Nanobody design against a bacterial ribonuclease P protein

The target was the ribonuclease P protein component from Pseudomonadota, part of the enzyme that trims the 5′ leader from precursor tRNA. Its sequence was: MASYPRTCRLTRPSEFQYVFERGLHRRVQVQGLFARVRESSSSQARLGFALSKRSLKHAVDRNRVKRLTRESFRLHREQLPRLDMVIITQSEVAQLNNAAILQQLDILWEQLSRLYPALKTTPQAKLTV

The binder was a nanobody (VHH) that started as: DVQLVESGGGLVQPGGSLRLSCVASGFTVGDNGVGWVRQAPGKGLEWVSYITLDVLTFYADSVEGRFAISRDNAKNTLYLQMNRLKPEDTAVYYCAKEYWVDRGLYSESRFIAGQGTQVTVSS

Modelled complex:
């Protein structure tokens, strides 16, 4: 069974700052959510969340998005590019049922894989700058 | 049209404090990534602090613990409280707003900034 270890989670402010600071940043948009991404400083894909009350008022909806996203990430993470990914919601996501959210997450993972094919290969670390 | 108007700069002694303000129009500061960028004499631009949505706040290592970013959504205004100022904090400080350029499969971030406000830390 696929795992979701702590080492694939973005939890520290410095880890989020890395995704949000300097240079050109990219985001990949699907229905109701997007991922802001940057090449991971680790050897694996990592997942974090920035789900504001302004975009998604109710905690139950924020928790639902987190749960579904963690489950989908857990099932795909070994095939994902080595990216630090912060998931951000738009208010539309509250109107999507669980199956629709999971479908959008599948699209998200596929789009990220197409954008970063070089990061799917083992272990030649990405050169800096 | 997007406009950002910085104010609150000035001359201050080392160890002093200043509070910068940035009044925004044409967008809501609470719905956007916004922050502060500075340019010291003869140097390039440096991100000082950034706040995205209402959940994440970031600081450059050189200002961590001394500077605090905040916003007042009712006034559509971004603030930077600067404490324990040092001569190396001397710079023009710009308020900046993130925007996104569509590239098909992904979007790229860009930033628009105001005219800046001068902060000078000197004895």
């Amino acid at each position: 069974m696929a795992s979701y270890p702590r080492t694939c989670r973005l939890t520290r402010p410095s880890e989020f700052q890395y995704v949000f600071e300097r240079g050109l940043h990219r985001r990949v948009q699907v229905q109701g959510l997007f991922a802001r991404v940057r090449e991971s400083s680790s050897s694996q894909a990592r997942l974090g969340f920035a789900l504001s009350k302004r975009s998604l008022k109710h905690a139950v909806d924020r928790n639902r998005v987190k749960r579904l996203t963690r489950e989908s990430f857990r099932l795909h993470r070994e095939q994902l590019p080595r990216l630090d990914m912060v998931i951000i919601t738009q208010s539309e996501v509250a109107q999507l049922n669980n199956a629709a959210i999971l479908q959008q997450l599948d699209i998200l993972w596929e789009q990220l894989s197409r954008l970063y094919p070089a990061l799917k290969t083992t272990p030649q670390a990405k050169l800096t700058v | 049209d997007v406009q950002l108007v910085e104010s609150g700069g000035g001359l201050v002694q080392p160890g002093g404090s200043l509070r910068l303000s940035c009044v925004a129009s044409g967008f809501t500061v609470g719905d956007n990534g916004v922050g502060w960028v500075r340019q010291a004499p003869g140097k390039g631009l440096e991100w000082v602090s950034y706040i995205t949505l209402d959940v994440l706040t970031f600081y450059a290592d050189s200002v961590e613990g001394r500077f605090a970013i905040s916003r007042d959504n009712a006034k559509n205004t971004l603030y930077l409280q600067m404490n324990r100022l040092k001569p190396e904090d001397t710079a023009v400080y710009y308020c900046a707003k993130e925007y996104w350029v569509d590239r098909g499969l992904y979007s790229e971030s860009r930033f628009i900034a105001g005219q800046g406000t001068q902060v000078t830390v000197s004895s």

The site on the target spanned helices (including F16, Q17, F20 and L115), strands (including R26, R27, R36 and I88) and loops (R22, G23, H25 and A50 to R54). Numbering here is sequential along each chain and follows no antibody scheme. Binding was never measured; all structures and outcomes were computed predictions. A script chose the mutations and made each candidate from the current lead, initially the starting design.

The first candidate carried L53F, at a leucine that only grazed target A50, S52 and I88. It likely made the nanobody a looser binder than the current lead. The variant could not be placed with confidence, and the leucine's faint contacts did not explain why.

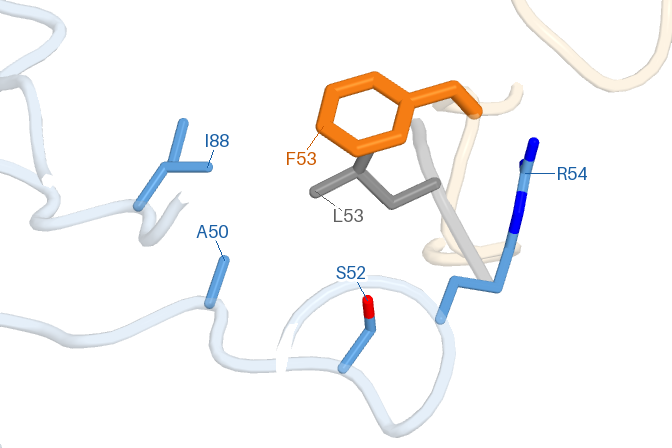
L53F beside target A50, S52, R54 and I88, with the old side chain gray, the new one orange and target residues blue. Each close-up shows one of several predicted models, with close polar atoms joined by dashes; the description keeps to bonds found in a majority of the models.

D31Y replaced an aspartate that lay against target R54 and formed a salt bridge with it. The predicted interface was worse than the current lead's. No reliable pose emerged, possibly because a neutral ring could not replace the charge pairing.

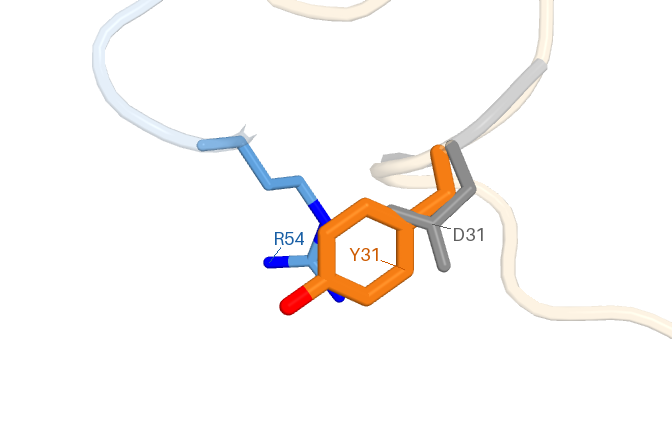
D31Y laid onto the earlier design's pose, with target R54.

L56K changed a leucine nestled against target F16, F20 and A50. Its computed effect on binding was unfavorable, and the binder's placement became uncertain. Burying a charged amine in this nonpolar patch was probably costly.

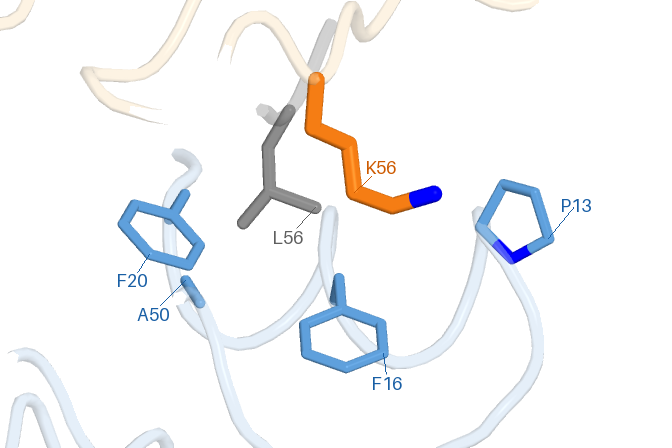
L56K laid onto the earlier design's pose, with target P13, F16, F20 and A50.

E98A removed the glutamate that formed a salt bridge with target R36. The candidate was predicted to bind more loosely than the current lead. It had no dependable pose, suggesting that the charge pair helped position the nanobody.

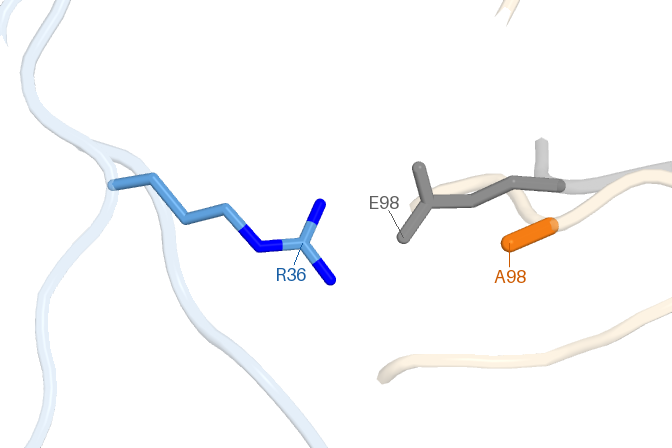
E98A laid onto the earlier design's pose, with target R36.

L105V shortened a leucine that rested on target L115. The modelled interface came out worse, with no trustworthy placement. Valine, one carbon smaller, may have been too short to maintain the hydrophobic contact.

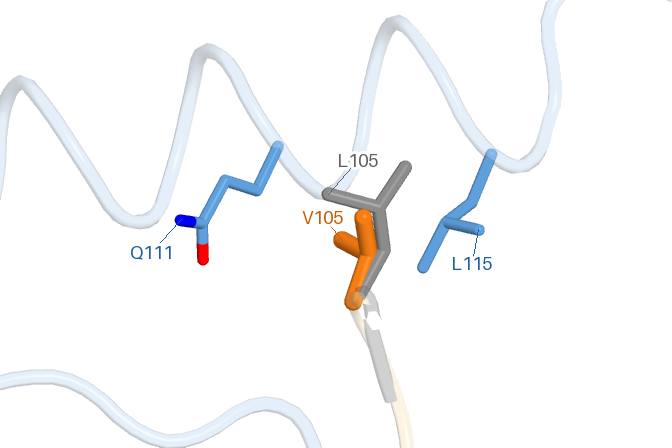
L105V near target Q111 and L115.

D31W, Y59L and Y106W came together. Binder D31 had paired with target R54, binder Y59 had a backbone hydrogen bond to target Q17, and binder Y106 had touched target L115 and R26, hydrogen-bonding to the latter. The prediction for binding was unfavorable, and the pose was unresolved. Losing the aspartate's charge or the Y106 hydroxyl could have mattered, but no single mutation could be blamed.

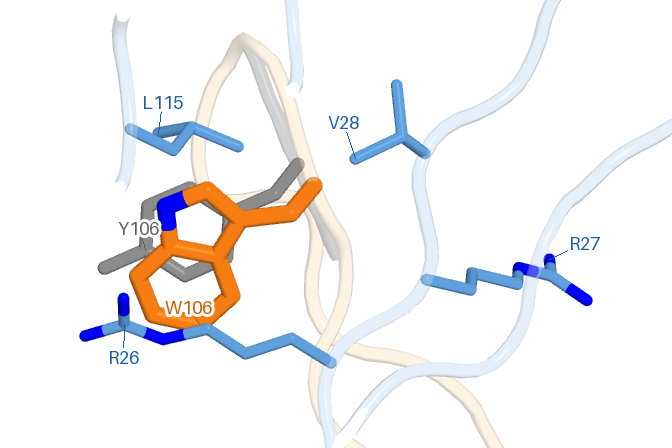
Y106W laid onto the earlier design's pose, with target R26, R27, V28 and L115.

G30N added a side chain where glycine had just brushed target R54. Predicted binding was neither tighter nor looser, so the starting design remained the current lead. The asparagine made a backbone hydrogen bond to target R54, while binder Y50 lost contact with target F20, and the two changes may have cancelled out.

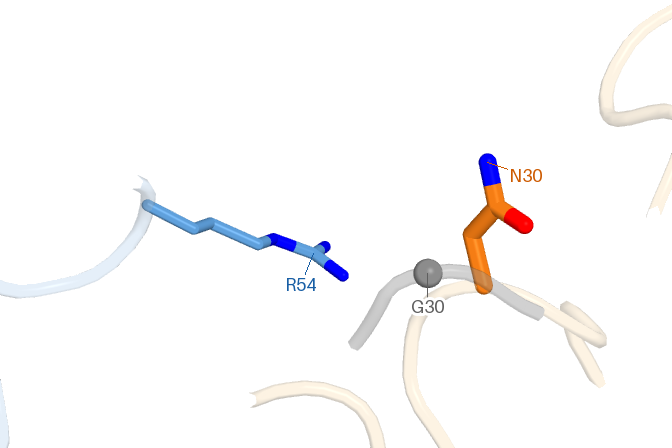
G30N beside target R54.

T52F put an aromatic ring in place of a threonine that touched target F20. The predicted interface was better, and this candidate became the current lead. The phenylalanine kept that contact and also reached target I88, probably covering nonpolar surface that threonine could not. Binder G30 also gained a backbone hydrogen bond to target R54, and binder S109 settled against target H25.

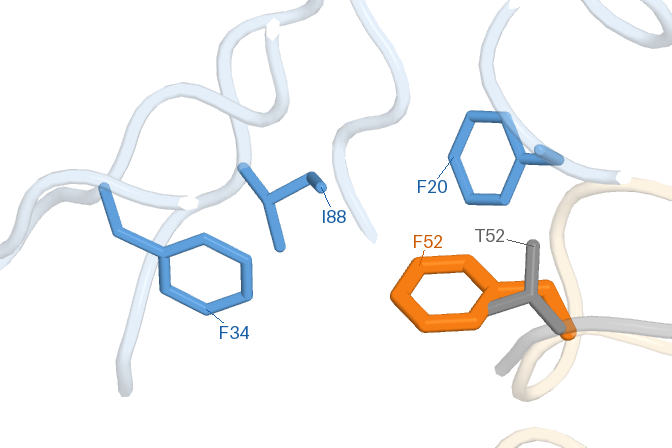
T52F with target F20, F34 and I88.

The next candidate combined F58D, Y59R and W100V. Binder F58 had sat against target F16, Q17 and F20, binder Y59 now only skimmed target Q17, and binder W100 had lain against target R26, R27 and R36. The computed effect on binding was strongly unfavorable, and no credible pose was found. Removing two well-packed rings and putting a charge beside the target's phenylalanines were plausible causes, though none was tested separately.

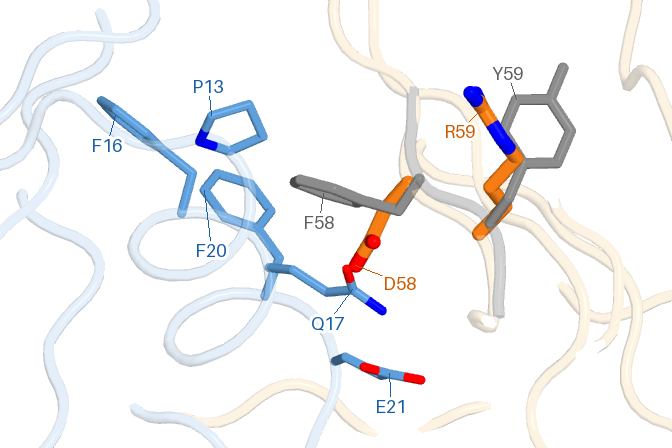
F58D and Y59R laid onto the earlier design's pose, with target P13, F16, Q17, F20 and E21.

D54E lengthened an aspartate that touched target S52 and R54 and hydrogen-bonded to target S52 and the target K53 backbone. The candidate was expected to bind about as tightly as the current lead and was not kept. Glutamate lost the target R54 contact but preserved both hydrogen bonds, which probably mattered more. Binder Y50 gained a hydrogen bond to target R36.

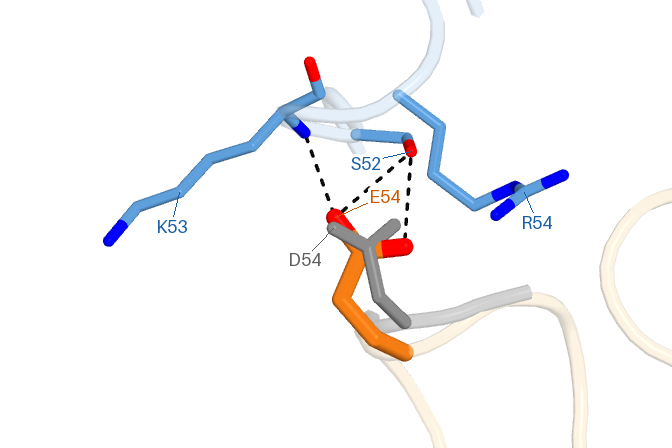
D54E with target S52, K53 and R54.

D54P put proline in place of that same hydrogen-bonding aspartate. The modelled interface was worse than the current lead's. Proline made no lasting target contact, and binder G30 and L53 also lost their hold on the same target loop. Binder F52 moved from target F20 to target F34 and R36, and binder Y50 bonded to that arginine. The carboxylate had apparently helped keep the two loops aligned.

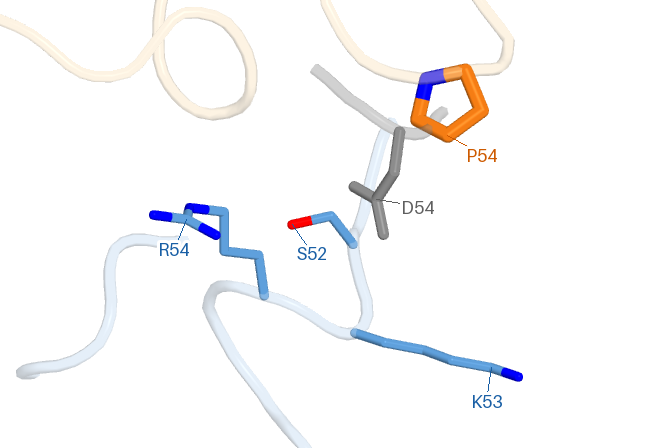
D54P with target S52, K53 and R54.

D31Y was tried again, now alongside T52F, with the aspartate still salt-bridged to target R54 beforehand. The binding prediction was unfavorable. This time the tyrosine lay against the arginine, but the salt bridge was gone and binder R71 came close to target R54. The acid may therefore have both attracted the target and offset a nearby positive charge on the binder.

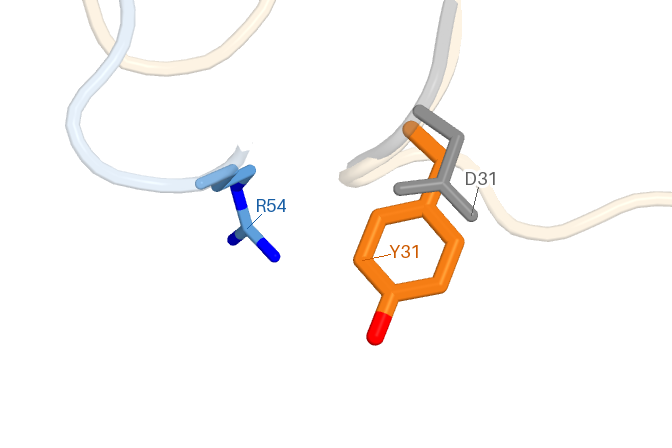
D31Y beside target R54.

F58W enlarged the ring that contacted target F16, Q17 and F20. The result was a looser binder in the prediction. Tryptophan retained only target Q17, and binder L56 lost target F16 as well, suggesting that the larger ring fitted poorly and disturbed its neighbor.

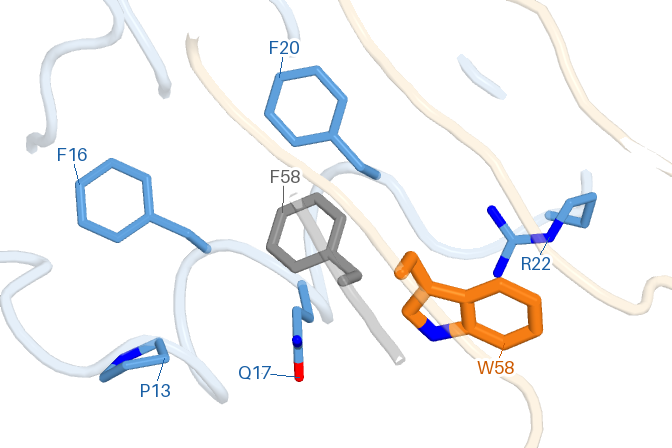
F58W with target P13, F16, Q17, F20 and R22.

S109D introduced an acid at a serine that leaned on target H25 and hydrogen-bonded to its backbone. The computed interface was better, and S109D joined T52F in the current lead. The aspartate still touched the histidine, but traded those bonds for a salt bridge with target R22 and a hydrogen bond to the target G23 backbone. Binder E98 also paired with target R22, and binder F52 reached target R36. Binder W100 shifted from target R26 to target H25, and binder Y106 lost its hydrogen bond to target R26. The new charge pairs probably outweighed the losses.

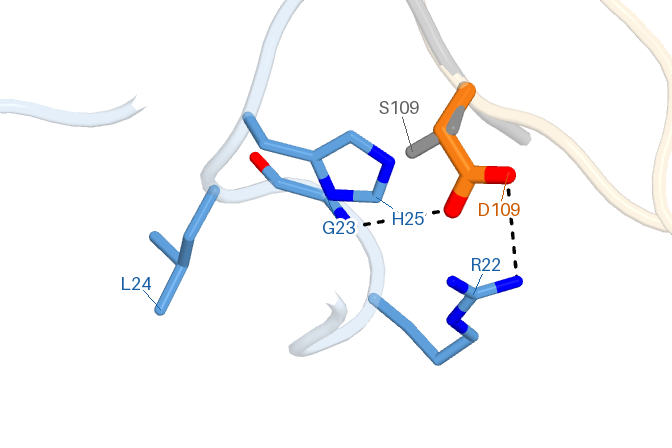
S109D with target R22, G23, L24 and H25.

F52Q placed a polar side chain where the ring had contacted target F20, R36 and I88. Its predicted effect on binding was strongly unfavorable. Glutamine still touched target F20 and hydrogen-bonded to target R36, but no longer reached target I88. Binder D54 also lost its packing against target S52 and its bond to the target K53 backbone. A hydrogen bond seemed a poor substitute for the ring's nonpolar bulk.

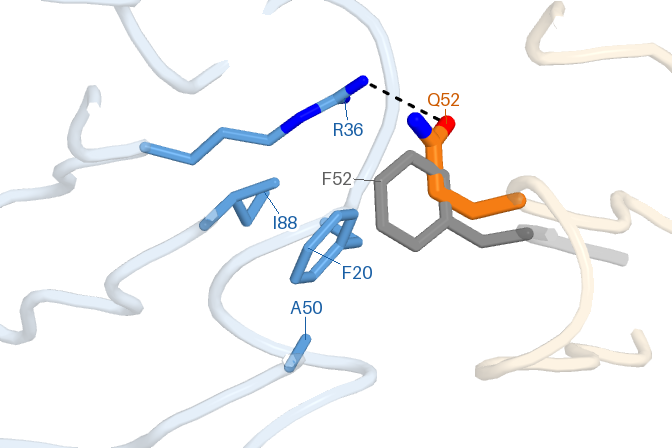
F52Q with target F20, R36, A50 and I88.

D102N, L105I and S107Q were made together. Binder D102 had no stable target contact, binder L105 rested on target L115, and binder S107 shared a backbone-to-backbone hydrogen bond with target R27. The candidate was predicted to bind more tightly and became the current lead. The asparagine remained without a steady partner, and the isoleucine kept target L115. The glutamine retained the backbone bond while adding packing and another hydrogen bond to target R27, and binder Y50 gained a bond to target R36. These additions could explain the gain, but no mutation was isolated.

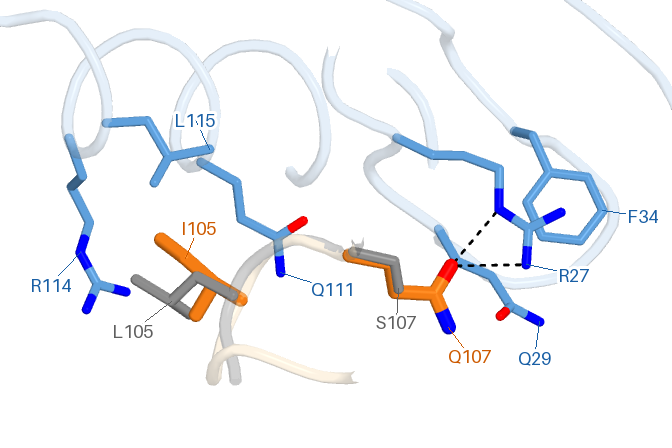
L105I and S107Q with target R27, Q29, F34, Q111, R114 and L115.

That candidate was the best overall, carrying T52F, D102N, L105I, S107Q and S109D. It was predicted to be far better than the start, with a confidently modelled interface. Its sequence was: DVQLVESGGGLVQPGGSLRLSCVASGFTVGDNGVGWVRQAPGKGLEWVSYIFLDVLTFYADSVEGRFAISRDNAKNTLYLQMNRLKPEDTAVYYCAKEYWVNRGIYQEDRFIAGQGTQVTVSS

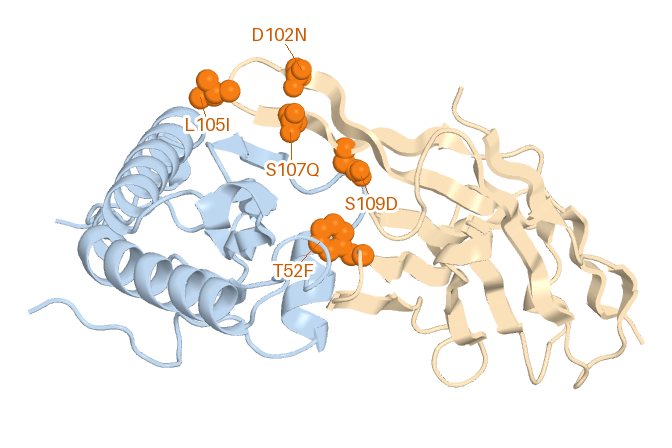
The whole final complex, with the target pale blue, the binder pale orange and side chains that differ from the start as orange spheres.

Overall, the predictions favored a binder that combined hydrophobic packing with acids facing the target's arginines. Binder F52, L56 and F58 covered the patch formed by target F16, F20, A50 and I88, and phenylalanine was the best residue tried at both 52 and 58. Binder D31 paired with target R54, binder E98 with target R22 and R36, and binder D109 with target R22. Either acid served at binder position 54, bonding to target S52 and the target K53 backbone. The best design also had binder W100, Y106 and Q107 along target H25 to R27, and binder I105 on target L115, although their individual contributions were not established.

The predictions argued against removing the acids at binder positions 31, 54 and 98, and against putting polar or charged side chains into the hydrophobic patch. Size mattered too, with phenylalanine at binder position 53, tryptophan at 58 and valine at 105 all disfavored.